# Binding an acidic helical surface with a nanobody

How does a protein grip a surface crowded with carboxylates? These groups are well solvated, so a binder that covers them must replace the water they lose with hydrogen bonds or salt bridges, while making use of any nonpolar surface between them. An acyl carrier protein from Nocardia poses this problem, and our binder is a nanobody.

Target sequence: MLDHLDNELDRAELRAFVADELEFSADEITDTAEFAADLGVDSLSAMELIVVLQKKYRVKLREDELPEVLSLGVLYDLIADKLRAAVR

Starting nanobody: QVQLVETGGGLVQAGGSLRLSCAASGRTISDYIIAWFRQAPGTEREFVALILRYGSTLYADSVKGRFVISRDNDKNMAYLQMNSLKSEDTAIYYCGASSATYSSYLRRPEKYDYWGQGTQVTVSS

Co-folded model of the target and the binder:
Amino acid sequence: MLDHLDNELDRAELRAFVADELEFSADEITDTAEFAADLGVDSLSAMELIVVLQKKYRVKLREDELPEVLSLGVLYDLIADKLRAAVR
Amino acid sequence: QVQLVETGGGLVQAGGSLRLSCAASGRTISDYIIAWFRQAPGTEREFVALILRYGSTLYADSVKGRFVISRDNDKNMAYLQMNSLKSEDTAIYYCGASSATYSSYLRRPEKYDYWGQGTQVTVSS
């Protein structure tokens, strides 16, 4: 869709992608479920997910830009902000 | 420029609740990361909570589980619901707005360009 090329991030698409990468169902990847505390995702798997997301969306997420708690909602916000900043 | 005005402060018994409001004008808050900070006499402004542009929230450890930050972009408002209040929560509460992208520095008051004048919260035992 041209909307995705025009820097519009689809939350449902991100959810499905993250669920597939972490080997969870989309139902388990709620906006607020914490990857570590609620889903048991270890730090290596979380960092590998970050690398894959950087490549998929062509964004850079530096260590100081990653909050200690990661969830789908947080990832959406971080990536959307980066895509928004690139368009401006 | 965005102008911010906090309301909802007051005197409350320990264990009670208050809801603070941050009303914005001049610009839509949808462009900003919004945070609440607080300042007790003789201290520096202390981070309380922030809410990212698309709704994700981060909290100081001292308030996590008791406070809930939220935003309503349509009404140009942000809120801080404060539950299970303690005497240590007594402070002037400020809302701030930043046009920056998220980083760990957003827990520092220097990254916020716009501030309200604050609203006093006093928690009595």

All structures and outcomes here are computed, and none has been confirmed by experiment. Numbering runs sequentially along each chain and follows no antibody scheme.

At the start, the binder's CDR2 loop gathers around target Asp77, CDR3 lies along the target from Asp64 to Pro67, and CDR1 reaches target Arg84. Each variant is made from and compared with the current lead, the best design so far.

## CDR3 along target Asp64 to Pro67

With p.Ser104Gly + p.Tyr105His applied, predicted binding is greatly reduced. In the starting design, binder Ser104 makes a backbone-to-backbone hydrogen bond with target Asp64, which binder Tyr105 only grazes. The variant has no reliable modelled placement, so its contacts are unknown. Glycine could make the same bond, but it may loosen the loop, and histidine offers a smaller ring than tyrosine.

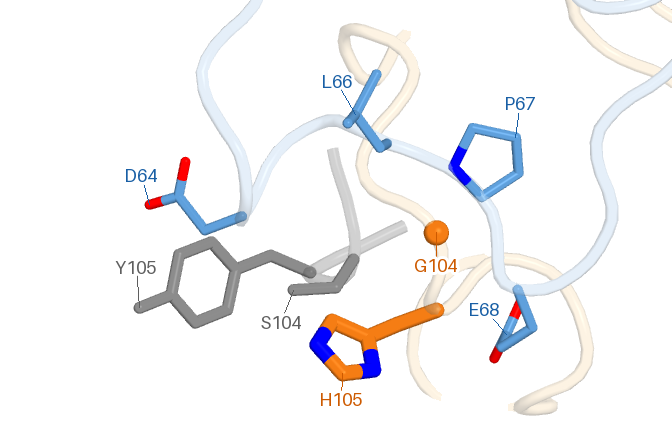
The p.Ser104Gly + p.Tyr105His substitutions, with old side chains in gray, new ones in orange, and target Asp64, Leu66, Pro67 and Glu68 in blue. Each close-up shows one of several predicted models, with close polar atoms joined by dashes; only those that persist from model to model count as bonds in the text.

The p.Tyr102Asp + p.Tyr105Ser variant is expected to lose much of its affinity. Binder Tyr102 normally rests against target Glu65, Pro67 and Leu78, and with both rings gone no convincing complex forms. Aspartate plausibly gives up that packing while bringing negative charge to an acidic patch, although the loss of Tyr105 may also contribute.

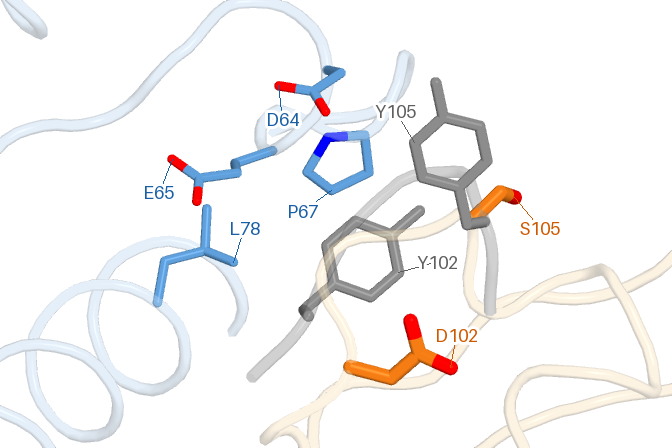
The p.Tyr102Asp + p.Tyr105Ser substitutions overlaid on the earlier pose, with target Asp64, Glu65, Pro67 and Leu78.

## CDR1 and the start of CDR2

Following p.Asp31Gly + p.Leu52Ile, the nanobody is predicted to bind far more weakly. Beforehand, binder Asp31 forms a salt bridge with target Arg84, and binder Leu52 lies against target Asp77. Afterwards the binding mode is uncertain. Glycine cannot form the bridge, and isoleucine branches closer to the backbone than leucine, so either could be responsible.

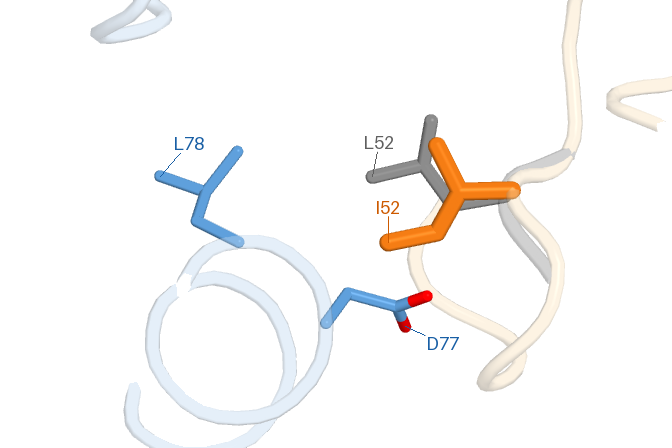
The p.Leu52Ile substitution overlaid on the earlier pose, beside target Asp77 and Leu78.

## CDR3 and the contact with target Pro67

With p.Ala100Lys + p.Ser104Arg applied, modelled binding is enhanced, and this variant becomes the current lead. Binder Arg104 keeps serine's backbone bond to target Asp64, packs against that residue and adds a salt bridge to target Glu63. Binder Tyr105 now settles against Asp64 too. Position 100 makes no lasting contact as alanine or lysine. A long, positive side chain seems suited to this acidic edge, but the gain belongs to the pair.

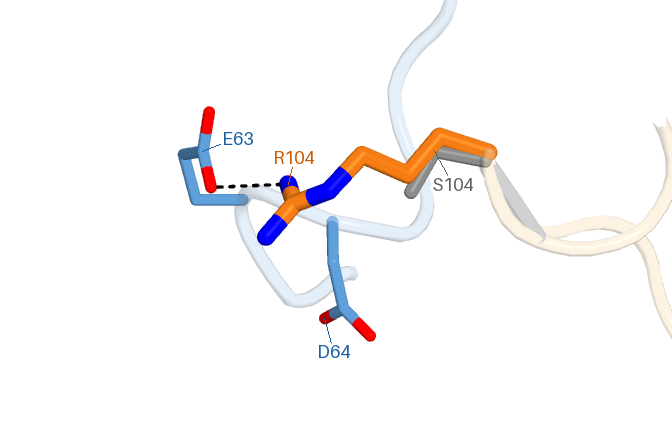
The p.Ser104Arg substitution with target Glu63 and Asp64.

The p.Ile29Leu + p.Tyr105Gly variant is predicted to suffer a large loss of affinity. Binder Ile29, in CDR1, has no stable contact with the target, whereas glycine at 105 removes the ring lying on target Asp64. The resulting complex is too uncertain to interpret.

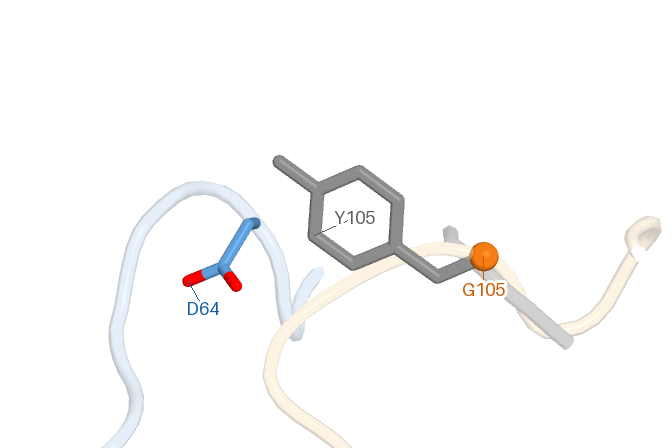
The p.Tyr105Gly substitution superimposed on the earlier pose, with target Asp64.

Following p.Leu58Phe + p.Tyr105Gly, computed binding is again far weaker. Binder Leu58, in CDR2, sits against target Pro67 in the current lead, but the variant cannot be placed with confidence. This pair shares the removal of Tyr105 with the previous one, which casts suspicion on that change.

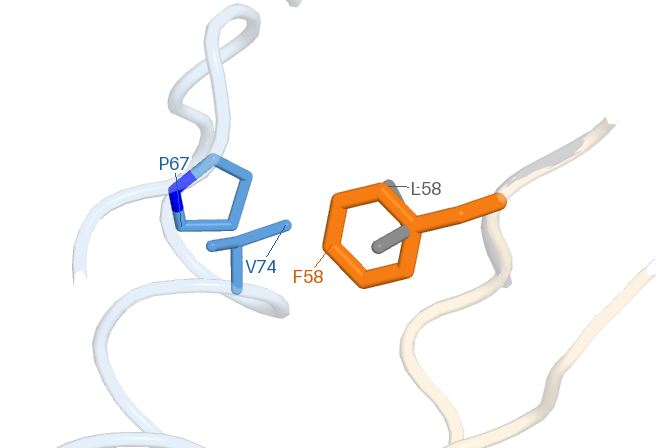
The p.Leu58Phe substitution superimposed on the earlier pose, with target Pro67 and Val74.

With p.Ile29Leu + p.Leu58Phe applied, predicted binding is roughly maintained, and the current lead stays. Binder Phe58 covers target Pro67 as leucine does, and position 29 still makes no lasting contact. A hydrogen bond from binder Tyr54 to target Asn7 disappears. Notice the useful comparison: these substitutions are tolerated together, yet each fares badly alongside p.Tyr105Gly. We can infer that Tyr105 matters, perhaps for the shape of CDR3 as well as for its modest contact.

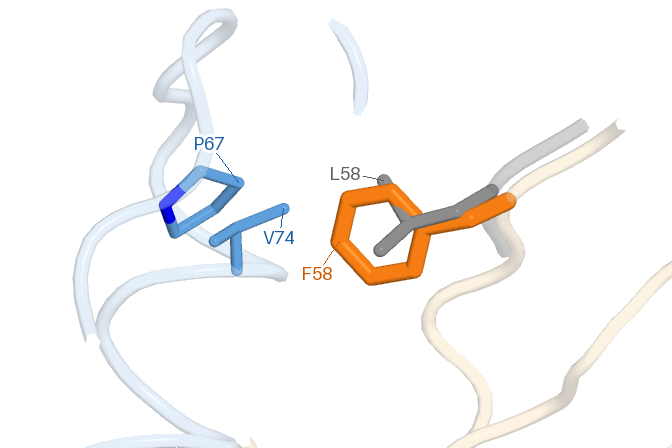
The p.Leu58Phe substitution with target Pro67 and Val74.

The p.Leu58Phe + p.Lys111Glu variant is expected to gain affinity, and both substitutions join Lys100 and Arg104 in the current lead. Binder Phe58 again takes leucine's place against target Pro67, while CDR3 position 111 has no steady contact with either charge. Aromatic rings often pack well on proline, but phenylalanine brings no net gain when paired with p.Ile29Leu. The contacts alone do not explain this improvement.

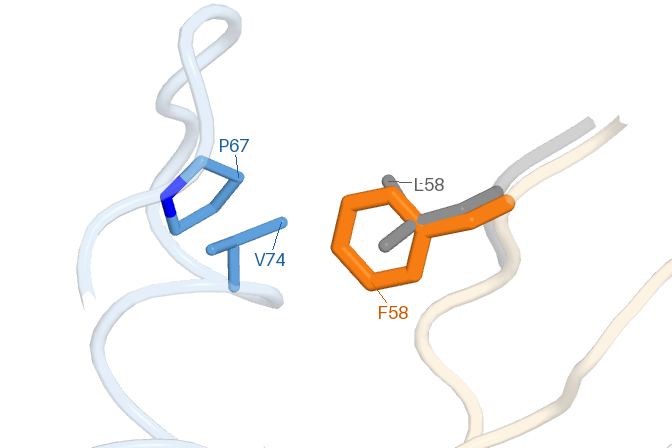
The p.Leu58Phe substitution in this variant, beside target Pro67 and Val74.

## CDR2 around target Asp77

Following p.Ser56Gly + p.Ser99Phe, the nanobody is predicted to bind much more weakly. Binder Ser56 nestles against target Val74 and Asp77, hydrogen bonds to the backbone of target Gly73 and Val74, and bonds to Asp77 through both its side chain and its backbone. Gly56 retains only the backbone bond to Asp77. Position 99, in CDR3, has no stable contact before or after.

Elsewhere, binder Thr101 and Ser103 lose their packing against target Asp81 and Glu65, respectively. A new backbone hydrogen bond from binder Tyr54 to target Arg11 and a salt bridge from binder Lys64 to target Glu34 do not compensate. The missing hydroxyl is a likely cause, though Phe99 may also disturb CDR3.

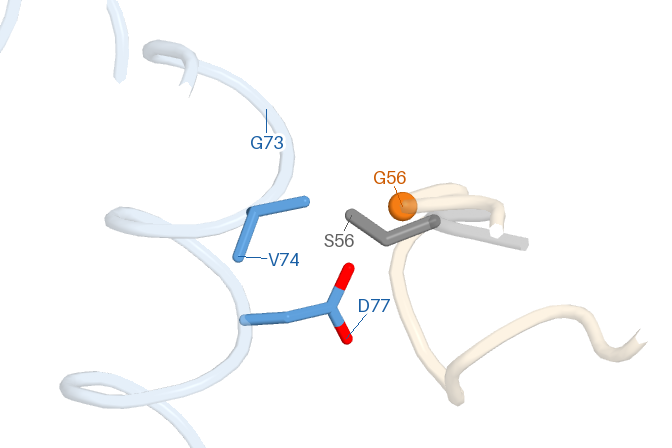
The p.Ser56Gly substitution with target Gly73, Val74 and Asp77.

With p.Ser56Asp + p.Ser103Phe applied, modelled binding is sharply reduced, and no dependable pose emerges. Aspartate would put a carboxylate beside target Asp77, where serine supplies a hydrogen bond. Phenylalanine would add considerable bulk where binder Ser103 meets target Glu65.

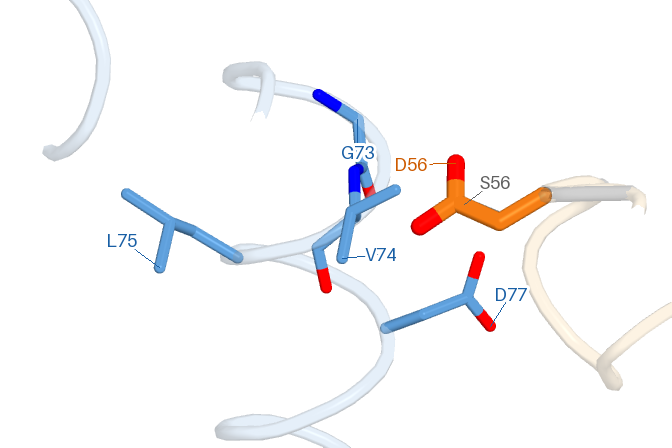
The p.Ser56Asp substitution overlaid on the earlier pose, with target Gly73, Val74, Leu75 and Asp77.

The p.Ser56Met + p.Ser103Lys variant is expected to lose a great deal of affinity. Its contacts cannot be assigned, but methionine is longer than serine and lacks its hydroxyl. Lysine at 103 might seem a natural partner for target Glu65, yet it does not rescue the pair. The variants at 56 all fit a need for a small hydrogen bond donor, although each carries a second change.

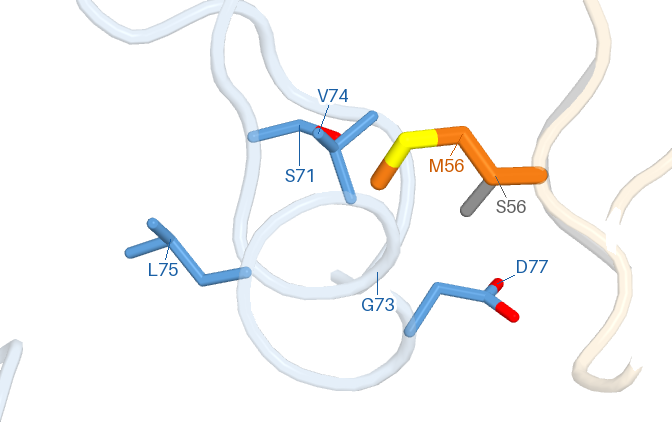
The p.Ser56Met substitution overlaid on the earlier pose, with target Ser71, Gly73, Val74, Leu75 and Asp77.

Following p.Arg53Ile + p.Tyr54Phe, computed binding is far weaker. Both original binder residues hydrogen bond to target Asp77 through their backbones. Arg53 also forms a salt bridge with target Asp81 and lies against the like-charged target Arg84, while Tyr54 contacts target Tyr76, Asp77 and Ala80. The variant has no trustworthy placement. Since phenylalanine preserves the ring, the lost charge is the more obvious suspect, but the tyrosine hydroxyl could matter too.

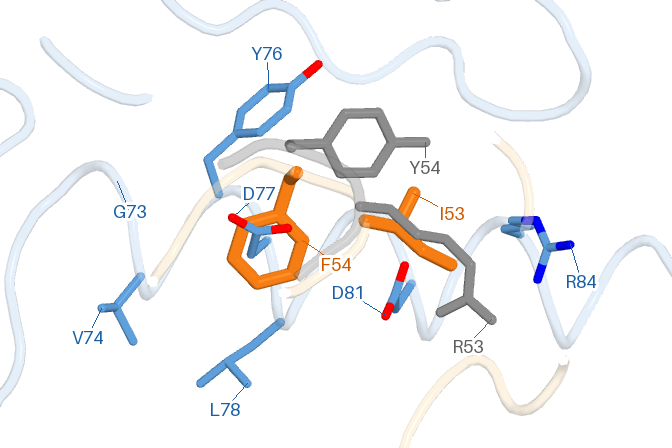
The p.Arg53Ile + p.Tyr54Phe substitutions overlaid on the earlier pose, with target residues including Tyr76, Asp77, Asp81 and Arg84.

## Between target Glu65 and Arg84

With p.Asp31Gly + p.Ser103Tyr applied, predicted binding falls steeply. Binder position 31 only brushes target Arg84, in both the current lead and the variant. Where binder Ser103 simply rests on target Glu65, Tyr103 makes a backbone-to-backbone bond with it. The tyrosine also packs against target Pro67, Asp77 and Leu78, and hydrogen bonds to Asp81 and the backbone of Asp77 and Leu78.

However, the whole binder shifts. Its Arg104 gains bonds to the backbone of target Glu63 and Leu66, but its Gly55 loses a backbone bond to Asp77, its Ser56 stops packing there, and its Tyr102 leaves Pro67. The large ring appears to win contacts by displacing better ones.

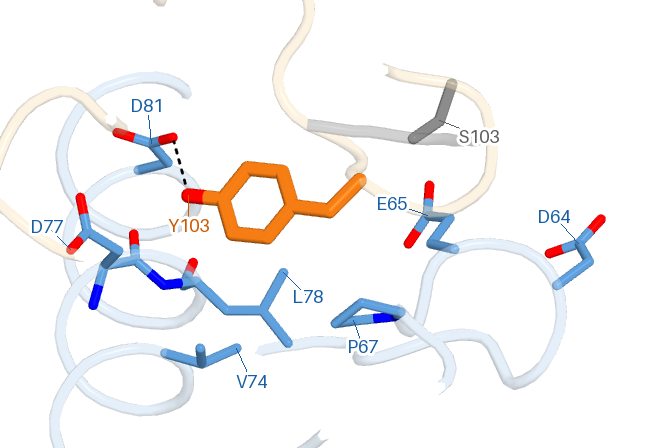
The p.Ser103Tyr substitution with target residues including Glu65, Pro67, Asp77, Leu78 and Asp81.

The p.Arg53Asn + p.Ser103Lys variant is predicted to have far lower affinity, and its position on the target is unresolved. Short, neutral asparagine cannot reproduce the salt bridge to target Asp81. Lysine may also be too long for the space that serine occupies beside target Glu65.

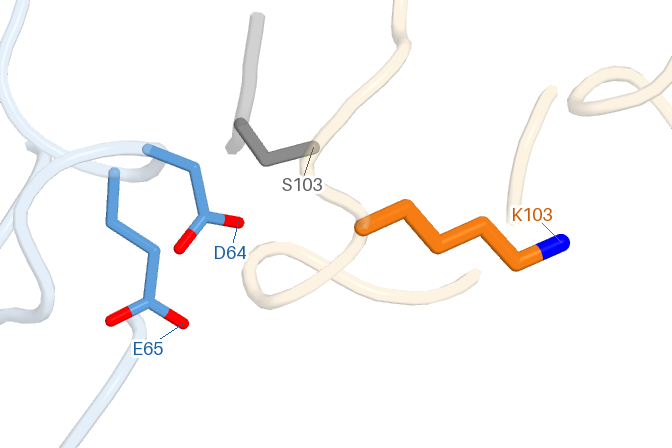
The p.Ser103Lys substitution superimposed on the earlier pose, with target Asp64 and Glu65.

Following p.Asp31Ser + p.Arg53Leu, the nanobody is expected to bind much more weakly, again without a well-defined complex. Binder Asp31 has only a glancing contact with target Arg84 to lose, whereas leucine at 53 removes the charge that pairs with target Asp81. Isoleucine, asparagine and leucine at 53 all accompany large losses, which suggests that arginine is worth keeping despite the positive charge nearby.

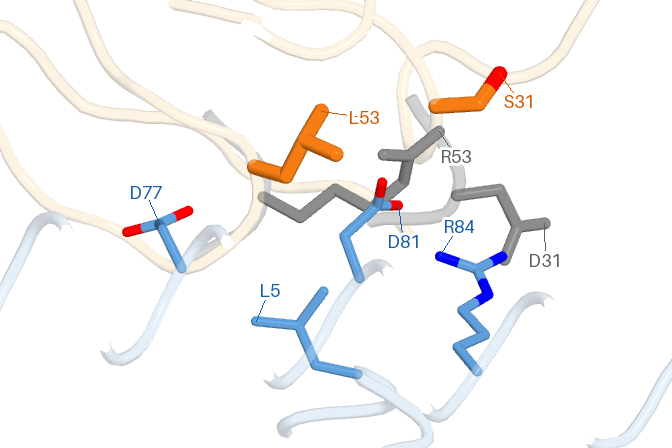
The p.Asp31Ser + p.Arg53Leu substitutions with target Leu5, Asp77, Asp81 and Arg84.

## The target edge from Glu63 to Pro67

With p.Phe58Asn + p.Ser103Gly applied, modelled binding is greatly reduced. Binder Asn58 does not maintain the ring's contact with target Pro67, and Gly103 scarcely reaches target Glu65. Binder Gly55 loses its bond to target Asp77, and binder Ser56 and Thr101 lose their packing on Asp77 and Asp81, respectively. New links from binder Lys64 to target Glu34 and from binder Arg104 to the target Glu63 backbone do not make up the difference. Packing at this edge may help hold the rest of the interface in register.

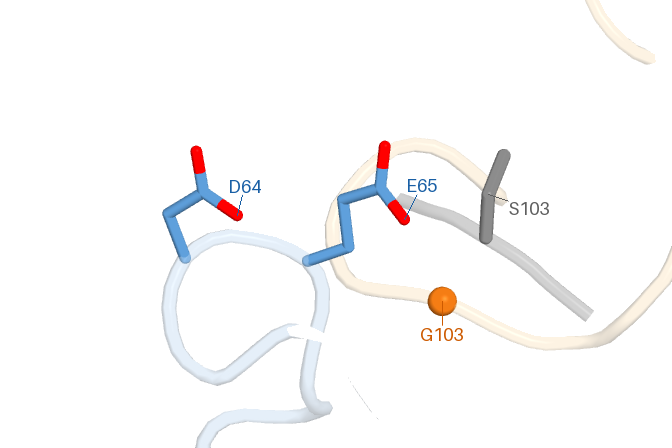
The p.Ser103Gly substitution with target Asp64 and Glu65.

The p.Thr28Ser + p.Arg104Ser variant is predicted to keep about the affinity of the current lead, and is not carried forward. Binder position 28, in CDR1, has no lasting contact either way. Ser104 gives up the salt bridge to target Glu63 and the packing on Asp64, but preserves the backbone bond to Asp64. The bridge therefore looks dispensable in this background, a caution against crediting it with the earlier gain.

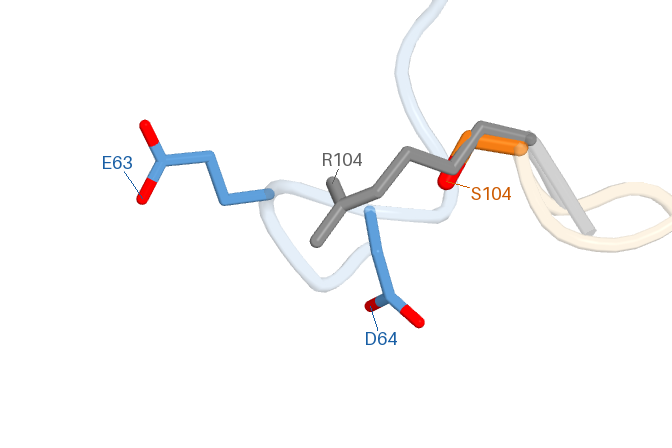
The p.Arg104Ser substitution with target Glu63 and Asp64.

## The interface as a whole

The best design carries p.Leu58Phe + p.Ala100Lys + p.Ser104Arg + p.Lys111Glu. Its interface is modelled with confidence, and its predicted binding is far better than that of the starting nanobody.

Final sequence: QVQLVETGGGLVQAGGSLRLSCAASGRTISDYIIAWFRQAPGTEREFVALILRYGSTFYADSVKGRFVISRDNDKNMAYLQMNSLKSEDTAIYYCGASSKTYSRYLRRPEEYDYWGQGTQVTVSS

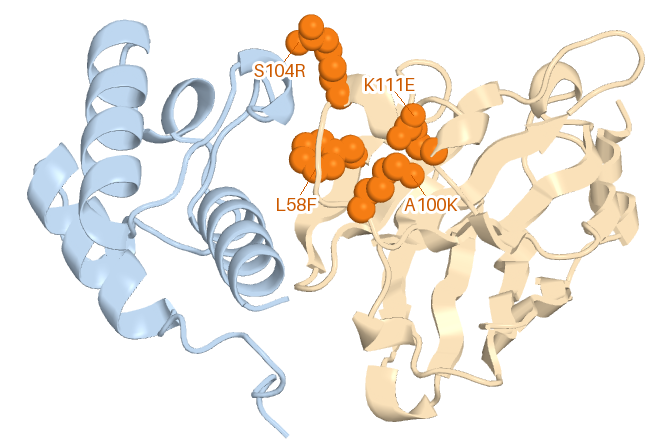
The final complex, with the target in pale blue, the binder in pale orange and side chains that differ from the start as orange spheres.

What does this target want? Because substitutions come in pairs, preferences at single positions remain inferences. The predictions favor a CDR2 that surrounds target Asp77 with backbone hydrogen bonds from binder residues 53 to 56. Within that loop they favor a small hydroxyl side chain at 56, arginine at 53 facing target Asp81, and retention of the packing by Leu52 and Tyr54. Binder position 58 is best kept hydrophobic against target Pro67, as leucine or phenylalanine.

In CDR3, the predictions favor tyrosines at 102 and 105 and a compact serine at 103. Position 104 accepts arginine or serine, both of which keep the backbone bond to target Asp64. The changes to avoid are carboxylates at 56 or 102, bulk at 56 or 103, neutral replacements for Arg53, and glycine in place of contacting side chains. Even on this acidic surface, the predictions favor well-placed hydrogen bonds and a close fit over simply adding positive charge.